Mutating a minibinder against a PadR domain protein

The target was the transcription regulator PadR N-terminal domain-containing protein from Alphaproteobacteria.

Target sequence: MDDLRRELNVLAGLSAAPATSFSPVQAQKFFFLCDKEQAAALGGELFNFDAYDYGPFDREVYRMLEKLEHDGYVRIVNPESRYRRYQLTDEGFERGRRQLAKLNGELQGWLEQTSRWVQSLSFGQLVEAIYNKYPQMKKNSVYRFAQG

Starting binder sequence: QRRLTADQLFFRVVAKLVPPDDSRILHILYIGAGAAEETGQSDAEFWVEVLRRIGSPEAKAIAAKVAAAKSEDEVYDVFEEALQ

Modelled complex:
């Protein structure tokens, strides 16, 4: 998949969500699920995830989002903060929706449903859900689900 | 006046200590923050944890000063000194 198609498919995925603002963990886990479950439909994997302390991670997710900010499609809110979020601009949302509409209808529906599901979960719920679906991603985990 | 927050200073300290594309540190900074919030970890505890996981002598020295600080103002001064 060439770089432009990759960028547009990332925008399409972001634009499918009910909220146009993503936390760093939401971005990582959502695109991990895209690659694990929809790579063929997307025309290839978007990223290259490996297991880290809190499950699947690829720094290229954030590098792509920073490129999208440079291009005017994303705004990084609180960029030098642990409260950092990635928000689509109006231009990014419009461009993402145009790409989304070009995708196969089953893929479009999957992106909309999966982004909604990811955004409905707390941090701990999302990490646990990924570990339940993909236990191999737990192998380097330091995350302990709160007991109590 | 627009003064940097302690958290913004902290991120700049980290950027001075490690390469900007270090996947381990990026993961700790952005994903680890979610874990810290869920467990009720304080800002200072989170900053100390990140610095200790960087693990260099300079990072450990800064971590020790943050851990010993009695106020947010003292932590702020620790980070400003580290950036000089």
């Amino acid at each position: 998949m060439d770089d432009l198609r990759r960028e547009l498919n990332v925008l399409a995925g972001l634009s499918a969500a009910p909220a146009t603002s993503f936390s760093p963990v939401q971005a990582q886990k959502f695109f991990f699920l895209c690659d694990k479950e929809q790579a063929a439909a997307l025309g290839g994997e978007l990223f290259n995830f490996d297991a880290y302390d809190y499950g699947p991670f690829d720094r290229e997710v954030y590098r792509m989002l920073e490129k999208l900010e440079h291009d005017g499609y994303v705004r990084i809110v609180n960029p030098e903060s642990r409260y950092r979020r990635y928000q689509l601009t109006d231009e990014g949302f419009e461009r993402g929706r145009r790409q989304l509409a070009k995708l196969n209808g089953e893929l479009q529906g999957w992106l909309e449903q999966t982004s909604r599901w990811v955004q409905s979960l707390s941090f701990g719920q999302l990490v646990e859900a990924i570990y339940n679906k993909y236990p191999q991603m737990k192998k380097n985990s330091v995350y302990r689900f709160a007991q109590g | 006046q627009r003064r940097l927050t302690a958290d913004q200073l902290f991120f700049r300290v980290v950027a001075k200590l490690v390469p900007p594309d270090d996947s381990r540190i990026l993961h700790i900074l952005y994903i680890g923050a979610g874990a810290a919030e869920e467990t009720g970890q304080s800002d200072a505890e989170f900053w100390v944890e990140v610095l200790r996981r960087i693990g260099s002598p300079e990072a450990k020295a800064i971590a020790a000063k943050v851990a010993a600080a009695k106020s947010e103002d003292e932590v702020y001064d620790v980070f400003e000194e580290a950036l000089q």

All structures and binding effects described here were computed, and none was tested experimentally.

Trial 1. The G32S/E38P/D43Q form of the binder was predicted to grip the target far less tightly than the start, which remained the parent sequence. Binder E38 had hydrogen-bonded to target Y143 and the G124 backbone, while binder D43 had formed a salt bridge with target R82. The mutant could not be placed reliably, but removing both acids and putting proline into helix 2 were plausible causes.

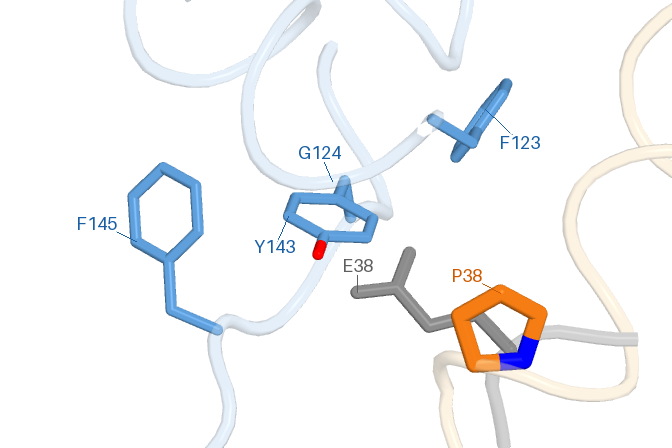
E38P near target F123, G124 and Y143, with the old side chain gray, the new one orange and target residues blue. Each close-up shows one of several predicted models, with close polar atoms joined by dashes; the text counts only contacts that most of the models share.

Trial 2. I28F/I31D in the binder was expected to raise affinity, and this became the parent sequence. Binder F28 lay against target Y54, whereas isoleucine had made no lasting contact. Binder D31 gave up much of a hydrophobic patch but kept target Y54 and paired with K29, suggesting that an acid could suit this largely nonpolar site.

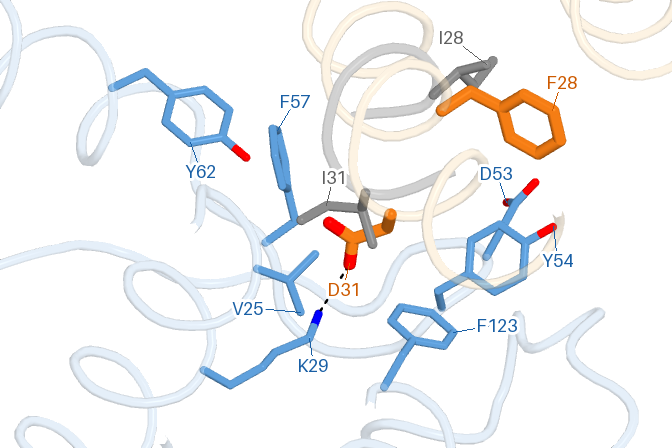
I31D and I28F with target V25, K29, Y54, F57 and F123.

Trial 3. Bearing A35P/D77R, the binder was predicted to bind far less strongly than the parent sequence. Binder A35 had nestled among target Y54, F123 and Y143, but proline met Y83 instead. Binder position 77 had no stable contact either way, so a distorted helix 2 seemed the likelier cause.

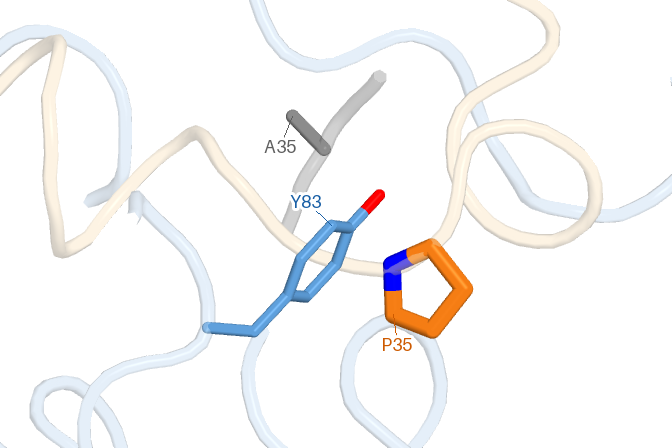
A35P beside target Y83, with the old binder laid onto the new pose.

Trial 4. Once F11K/R12F/D31L was introduced, the design became a weaker binder in the model, and its pose shifted. Binder K11 gave up the ring's contacts with target E80, S81 and R82 and brought positive charge near target R84. The other mutations removed salt bridges to target E80 and K29, and binder L31's hydrophobic contacts apparently did not compensate.

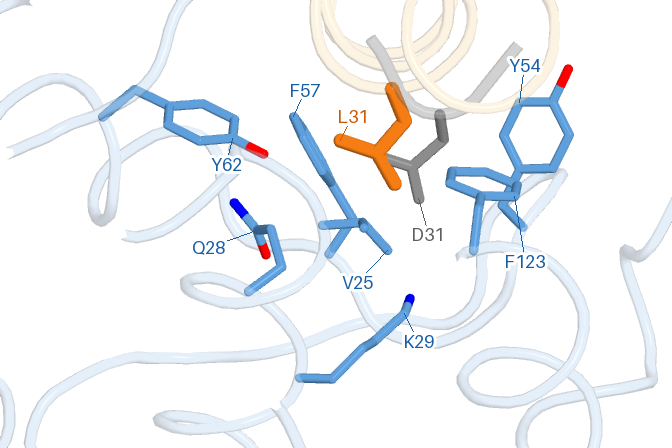
D31L among target V25, K29, Y54 and F57.

Trial 5. R24W/D31L/F46D was computed to be a large regression from the parent sequence. Binder W24 reached target Y52, and binder D46 paired with target R82. However, the bridge to target K29 disappeared again, as did binder Y30's hydrogen bond to target R84, and these losses may have outweighed the gains.

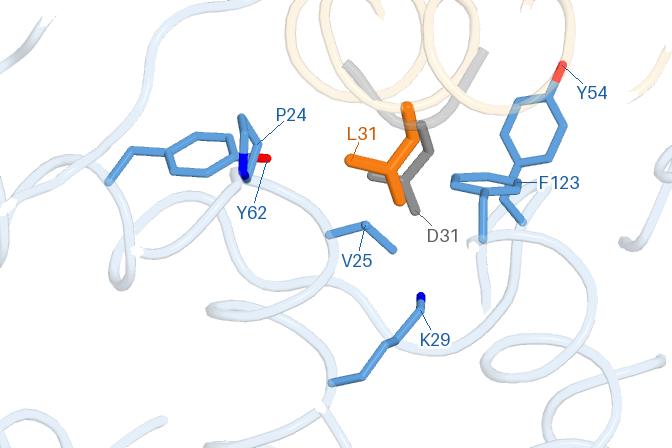
D31L among target P24, V25, K29, Y54 and F123.

Trial 6. The F28G/G34I/D43Q form was predicted to hold the target much less tightly. Binder I34 reached target R82 and F123, but the ring against target Y54 and the bridge from binder D43 to target R82 were gone. Glycine may also have loosened helix 2.

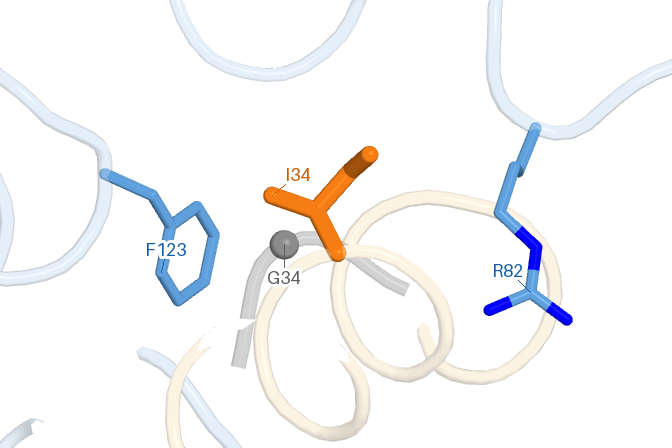
G34I with target R82 and F123.

Trial 7. D21S/H27F/R53K was expected to lower affinity sharply, and no reliable binding arrangement emerged. Binder H27 had sat against target Y52, Y54 and F57 while hydrogen-bonding to the backbone of D53 and Y54. A phenylalanine ring cannot make those bonds, which offered one explanation.

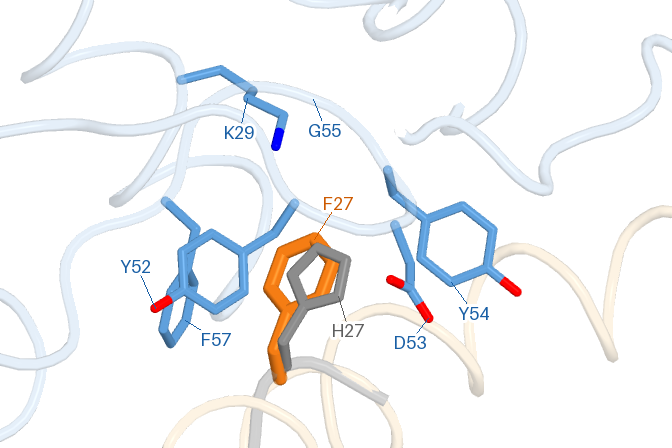
H27F with target Y52, D53, Y54 and F57.

Trial 8. Bearing F46A/R53N, the binder bound with about the same predicted strength, and the parent sequence was retained. Binder A46 only grazed target R82, and binder N53 lost the bridge to target D53. Either these contacts were dispensable or new ones compensated, such as binder F10 against target R82.

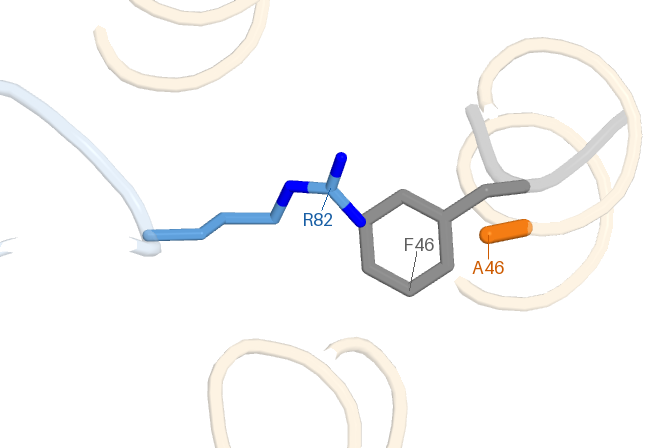
F46A beside target R82.

Trial 9. Once Q8R/H27R was introduced, the design became a much weaker binder by prediction. Binder R8 hydrogen-bonded to target N78, and binder R27 paired with target D53. Yet histidine's backbone bonds and its contact with target Y54 vanished, suggesting, as in trial 7, that its particular fit mattered.

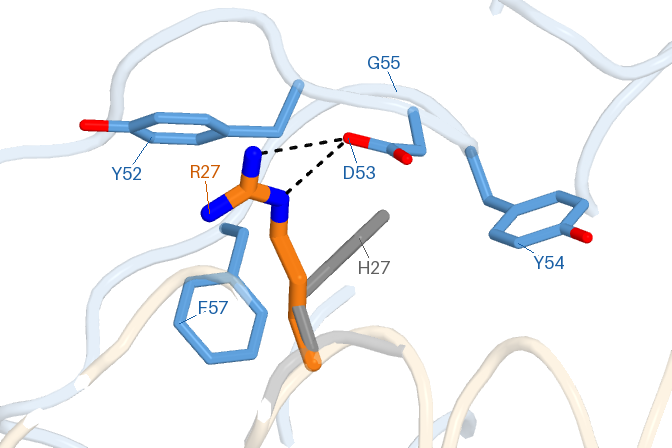
H27R with target Y52, D53, Y54 and F57.

Trial 10. F11H/L26A/F28W was a large predicted improvement and became the parent sequence. Binder W28 hydrogen-bonded to target D53, which a phenylalanine ring could not do, and binder D31 gained a hydrogen bond to target Y62. Binder H11 kept target E80 and S81 but lost R82, while binder A26 still met target R59. The new bonds may have helped, although no mutation was tested alone.

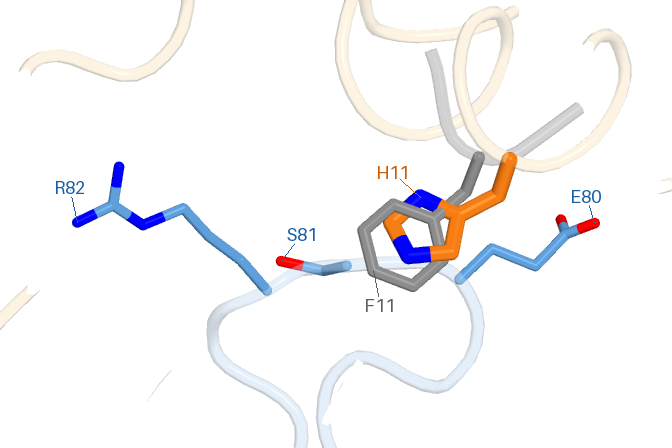
F11H beside target E80, S81 and R82.

Trial 11. The D7E/H11F/F46Y form was predicted to grip more tightly and was carried forward as the parent sequence. The binder's longer E7 added a salt bridge to target R82, its restored F11 regained that arginine, and its Y46 stayed against it. An acid and aromatic rings suit arginine's flat, charged end, which may explain the gain.

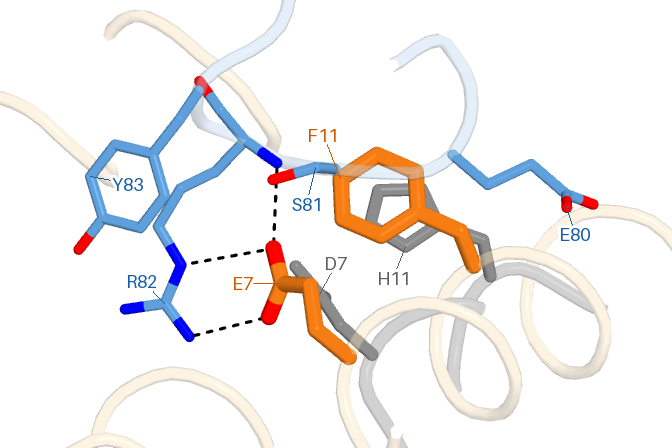
D7E and H11F with target E80, S81, R82 and Y83.

Trial 12. Bearing R12K/E38F/D43Q, the binder was expected to bind far less strongly than this new parent sequence. Binder F38 covered target S122, F123, G124 and Y143 but lacked glutamate's hydrogen bonds. Salt bridges to target E80 and R82 also disappeared, so extra packing seemed a poor exchange for polar contacts.

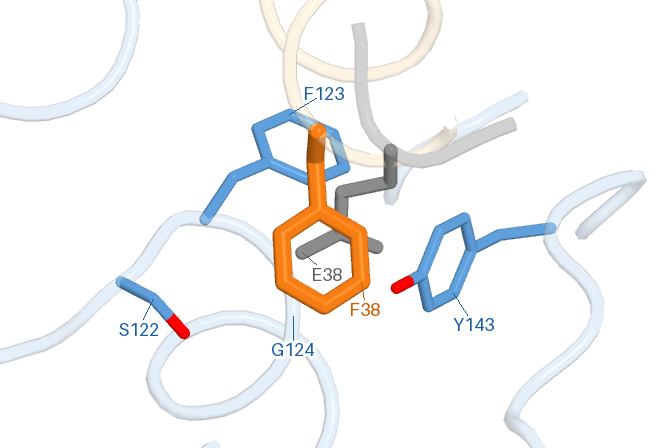
E38F with target S122, F123, G124 and Y143.

Trial 13. Once L29V/E38L was introduced, modeled binding became much weaker. Binder position 29 had little contact to lose. Binder L38 touched target Y143 without hydrogen bonding, and binder D31 lost its bridge to target K29. This again hinted that position 38 needed a hydrogen-bond acceptor.

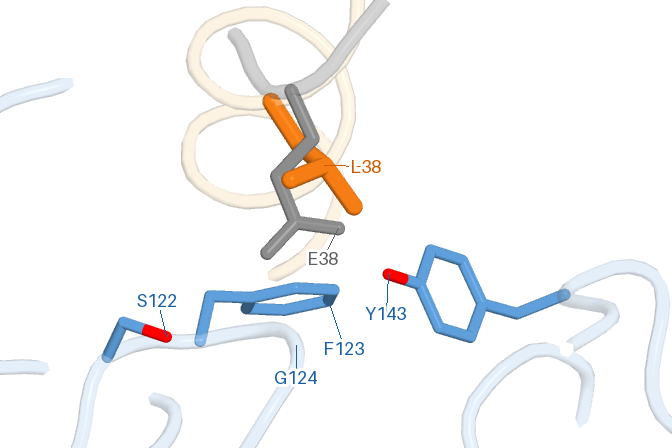
E38L with target F123, G124 and Y143.

Trial 14. E7D/S23D/A35P gave a large predicted regression, with a shifted pose. Binder D23 paired with target R59, but binder D7 lost the salt bridge to target R82. Binder P35 left target Y54 and F123 for Y83, as in trial 3, consistent with proline disturbing the helix.

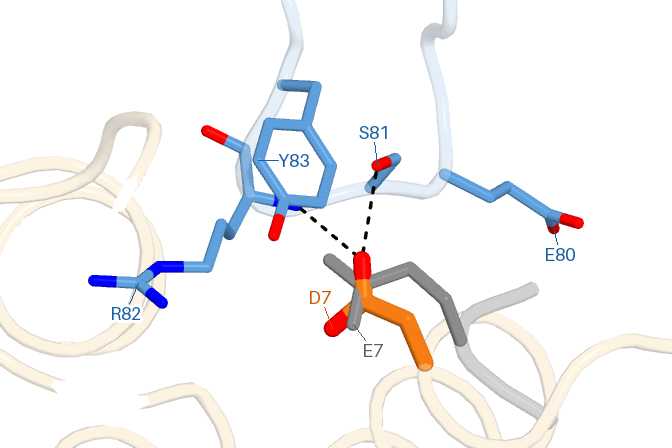
E7D beside target S81 and R82.

Trial 15. The P20E/D22E/A33L form was predicted to grip far less tightly. Binder position 20 lost its backbone hydrogen bond to target R59, and neither new glutamate paired with that arginine. Binder L33 still met target R82, but binder E7's bridge and Y30's contact there disappeared, perhaps through crowding.

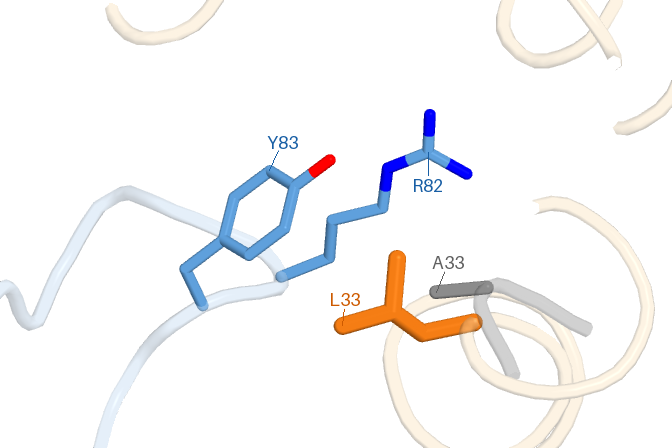
A33L beside target R82 and Y83.

Trial 16. E7D/S23V/A33G was expected to lower affinity greatly. Binder V23 kept target Y52 and added R59. However, the binder's D7 no longer bonded to target R82, its G33 scarcely reached that residue and its F11 lost it, so a looser hold on this arginine probably contributed.

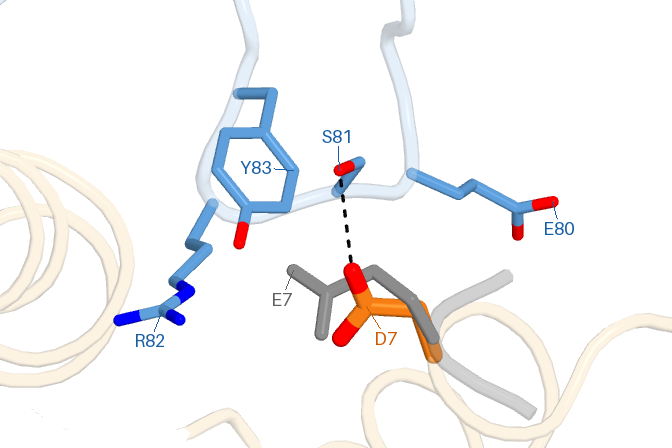
E7D with target E80, S81, R82 and Y83.

Trial 17. Bearing S23G/Y46W, the binder was computed to bind much less strongly. Binder G23 only brushed target Y52 and may have destabilized helix 2. The bulkier binder W46 stayed on target R82, but binder E7's salt bridge and F11's contact with that arginine were lost.

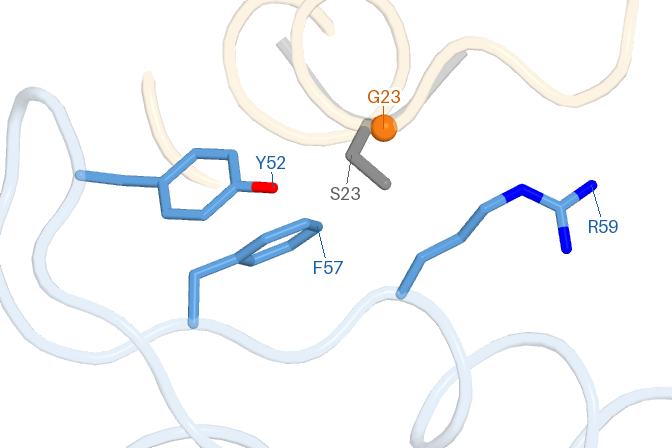
S23G near target Y52, F57 and R59.

Trial 18. Once S23R/W28Y/Y46D was introduced, the design became a far weaker binder in the model. Binder Y28 preserved tryptophan's contacts with target D53 and Y54, so the cause probably lay elsewhere. Binder R23 left target Y52 for the like-charged R59, binder D46 hardly reached target R82, and binder E7 lost its bridge.

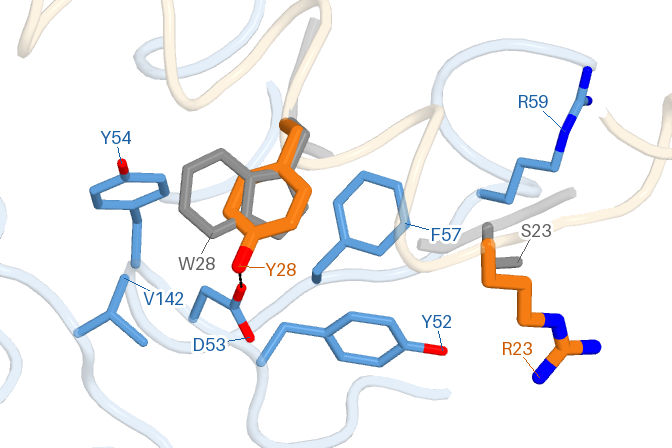
W28Y and S23R with target Y52, D53, Y54 and R59.

The best design came from trial 11. It carried D7E/L26A/I28W/I31D/F46Y relative to the start and was predicted to bind far better.

Final binder sequence: QRRLTAEQLFFRVVAKLVPPDDSRIAHWLYDGAGAAEETGQSDAEYWVEVLRRIGSPEAKAIAAKVAAAKSEDEVYDVFEEALQ

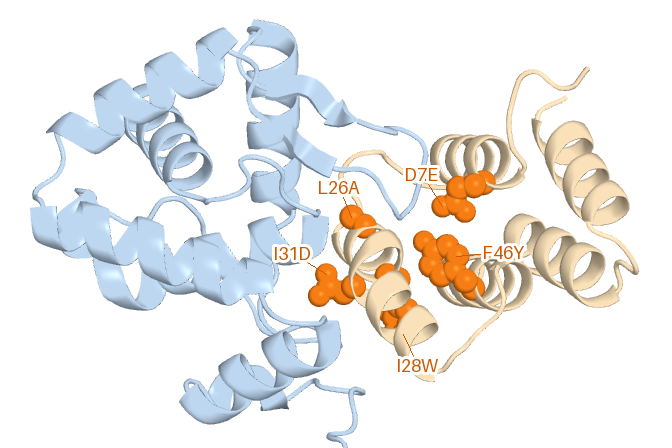
The whole final complex, with the target pale blue, the binder pale orange and side chains that differ from the start as orange spheres.

Because mutations always came in groups, the preferences at single positions remained inferences. Along binder helix 2, the predictions favored side chains that combined packing with polar bonds: H27 against the target's Y52 to F57 loop, W28 at target D53 and Y54, an acidic D31 for target K29, and E38 for target G124 and Y143. Between them, the binder's aromatic Y30 lay against target P24, Y62, R82 and R84, its small A26 against target Y62, and its A35 against target Y54 and F123.

Around target R82, the predictions favored acids at binder positions 7 and 43, phenylalanine at 11, alanine at 33 and tyrosine at 46, although alanine at 46 was tolerated once. Nearby, binder R12 supplied a positive partner for target E80. The predictions went against designs that put proline into helix 2, replaced binder S23, H27 or A33, placed aspartate at 46, or exchanged the acids at 31, 38 and 43 for uncharged side chains, even when new contacts appeared.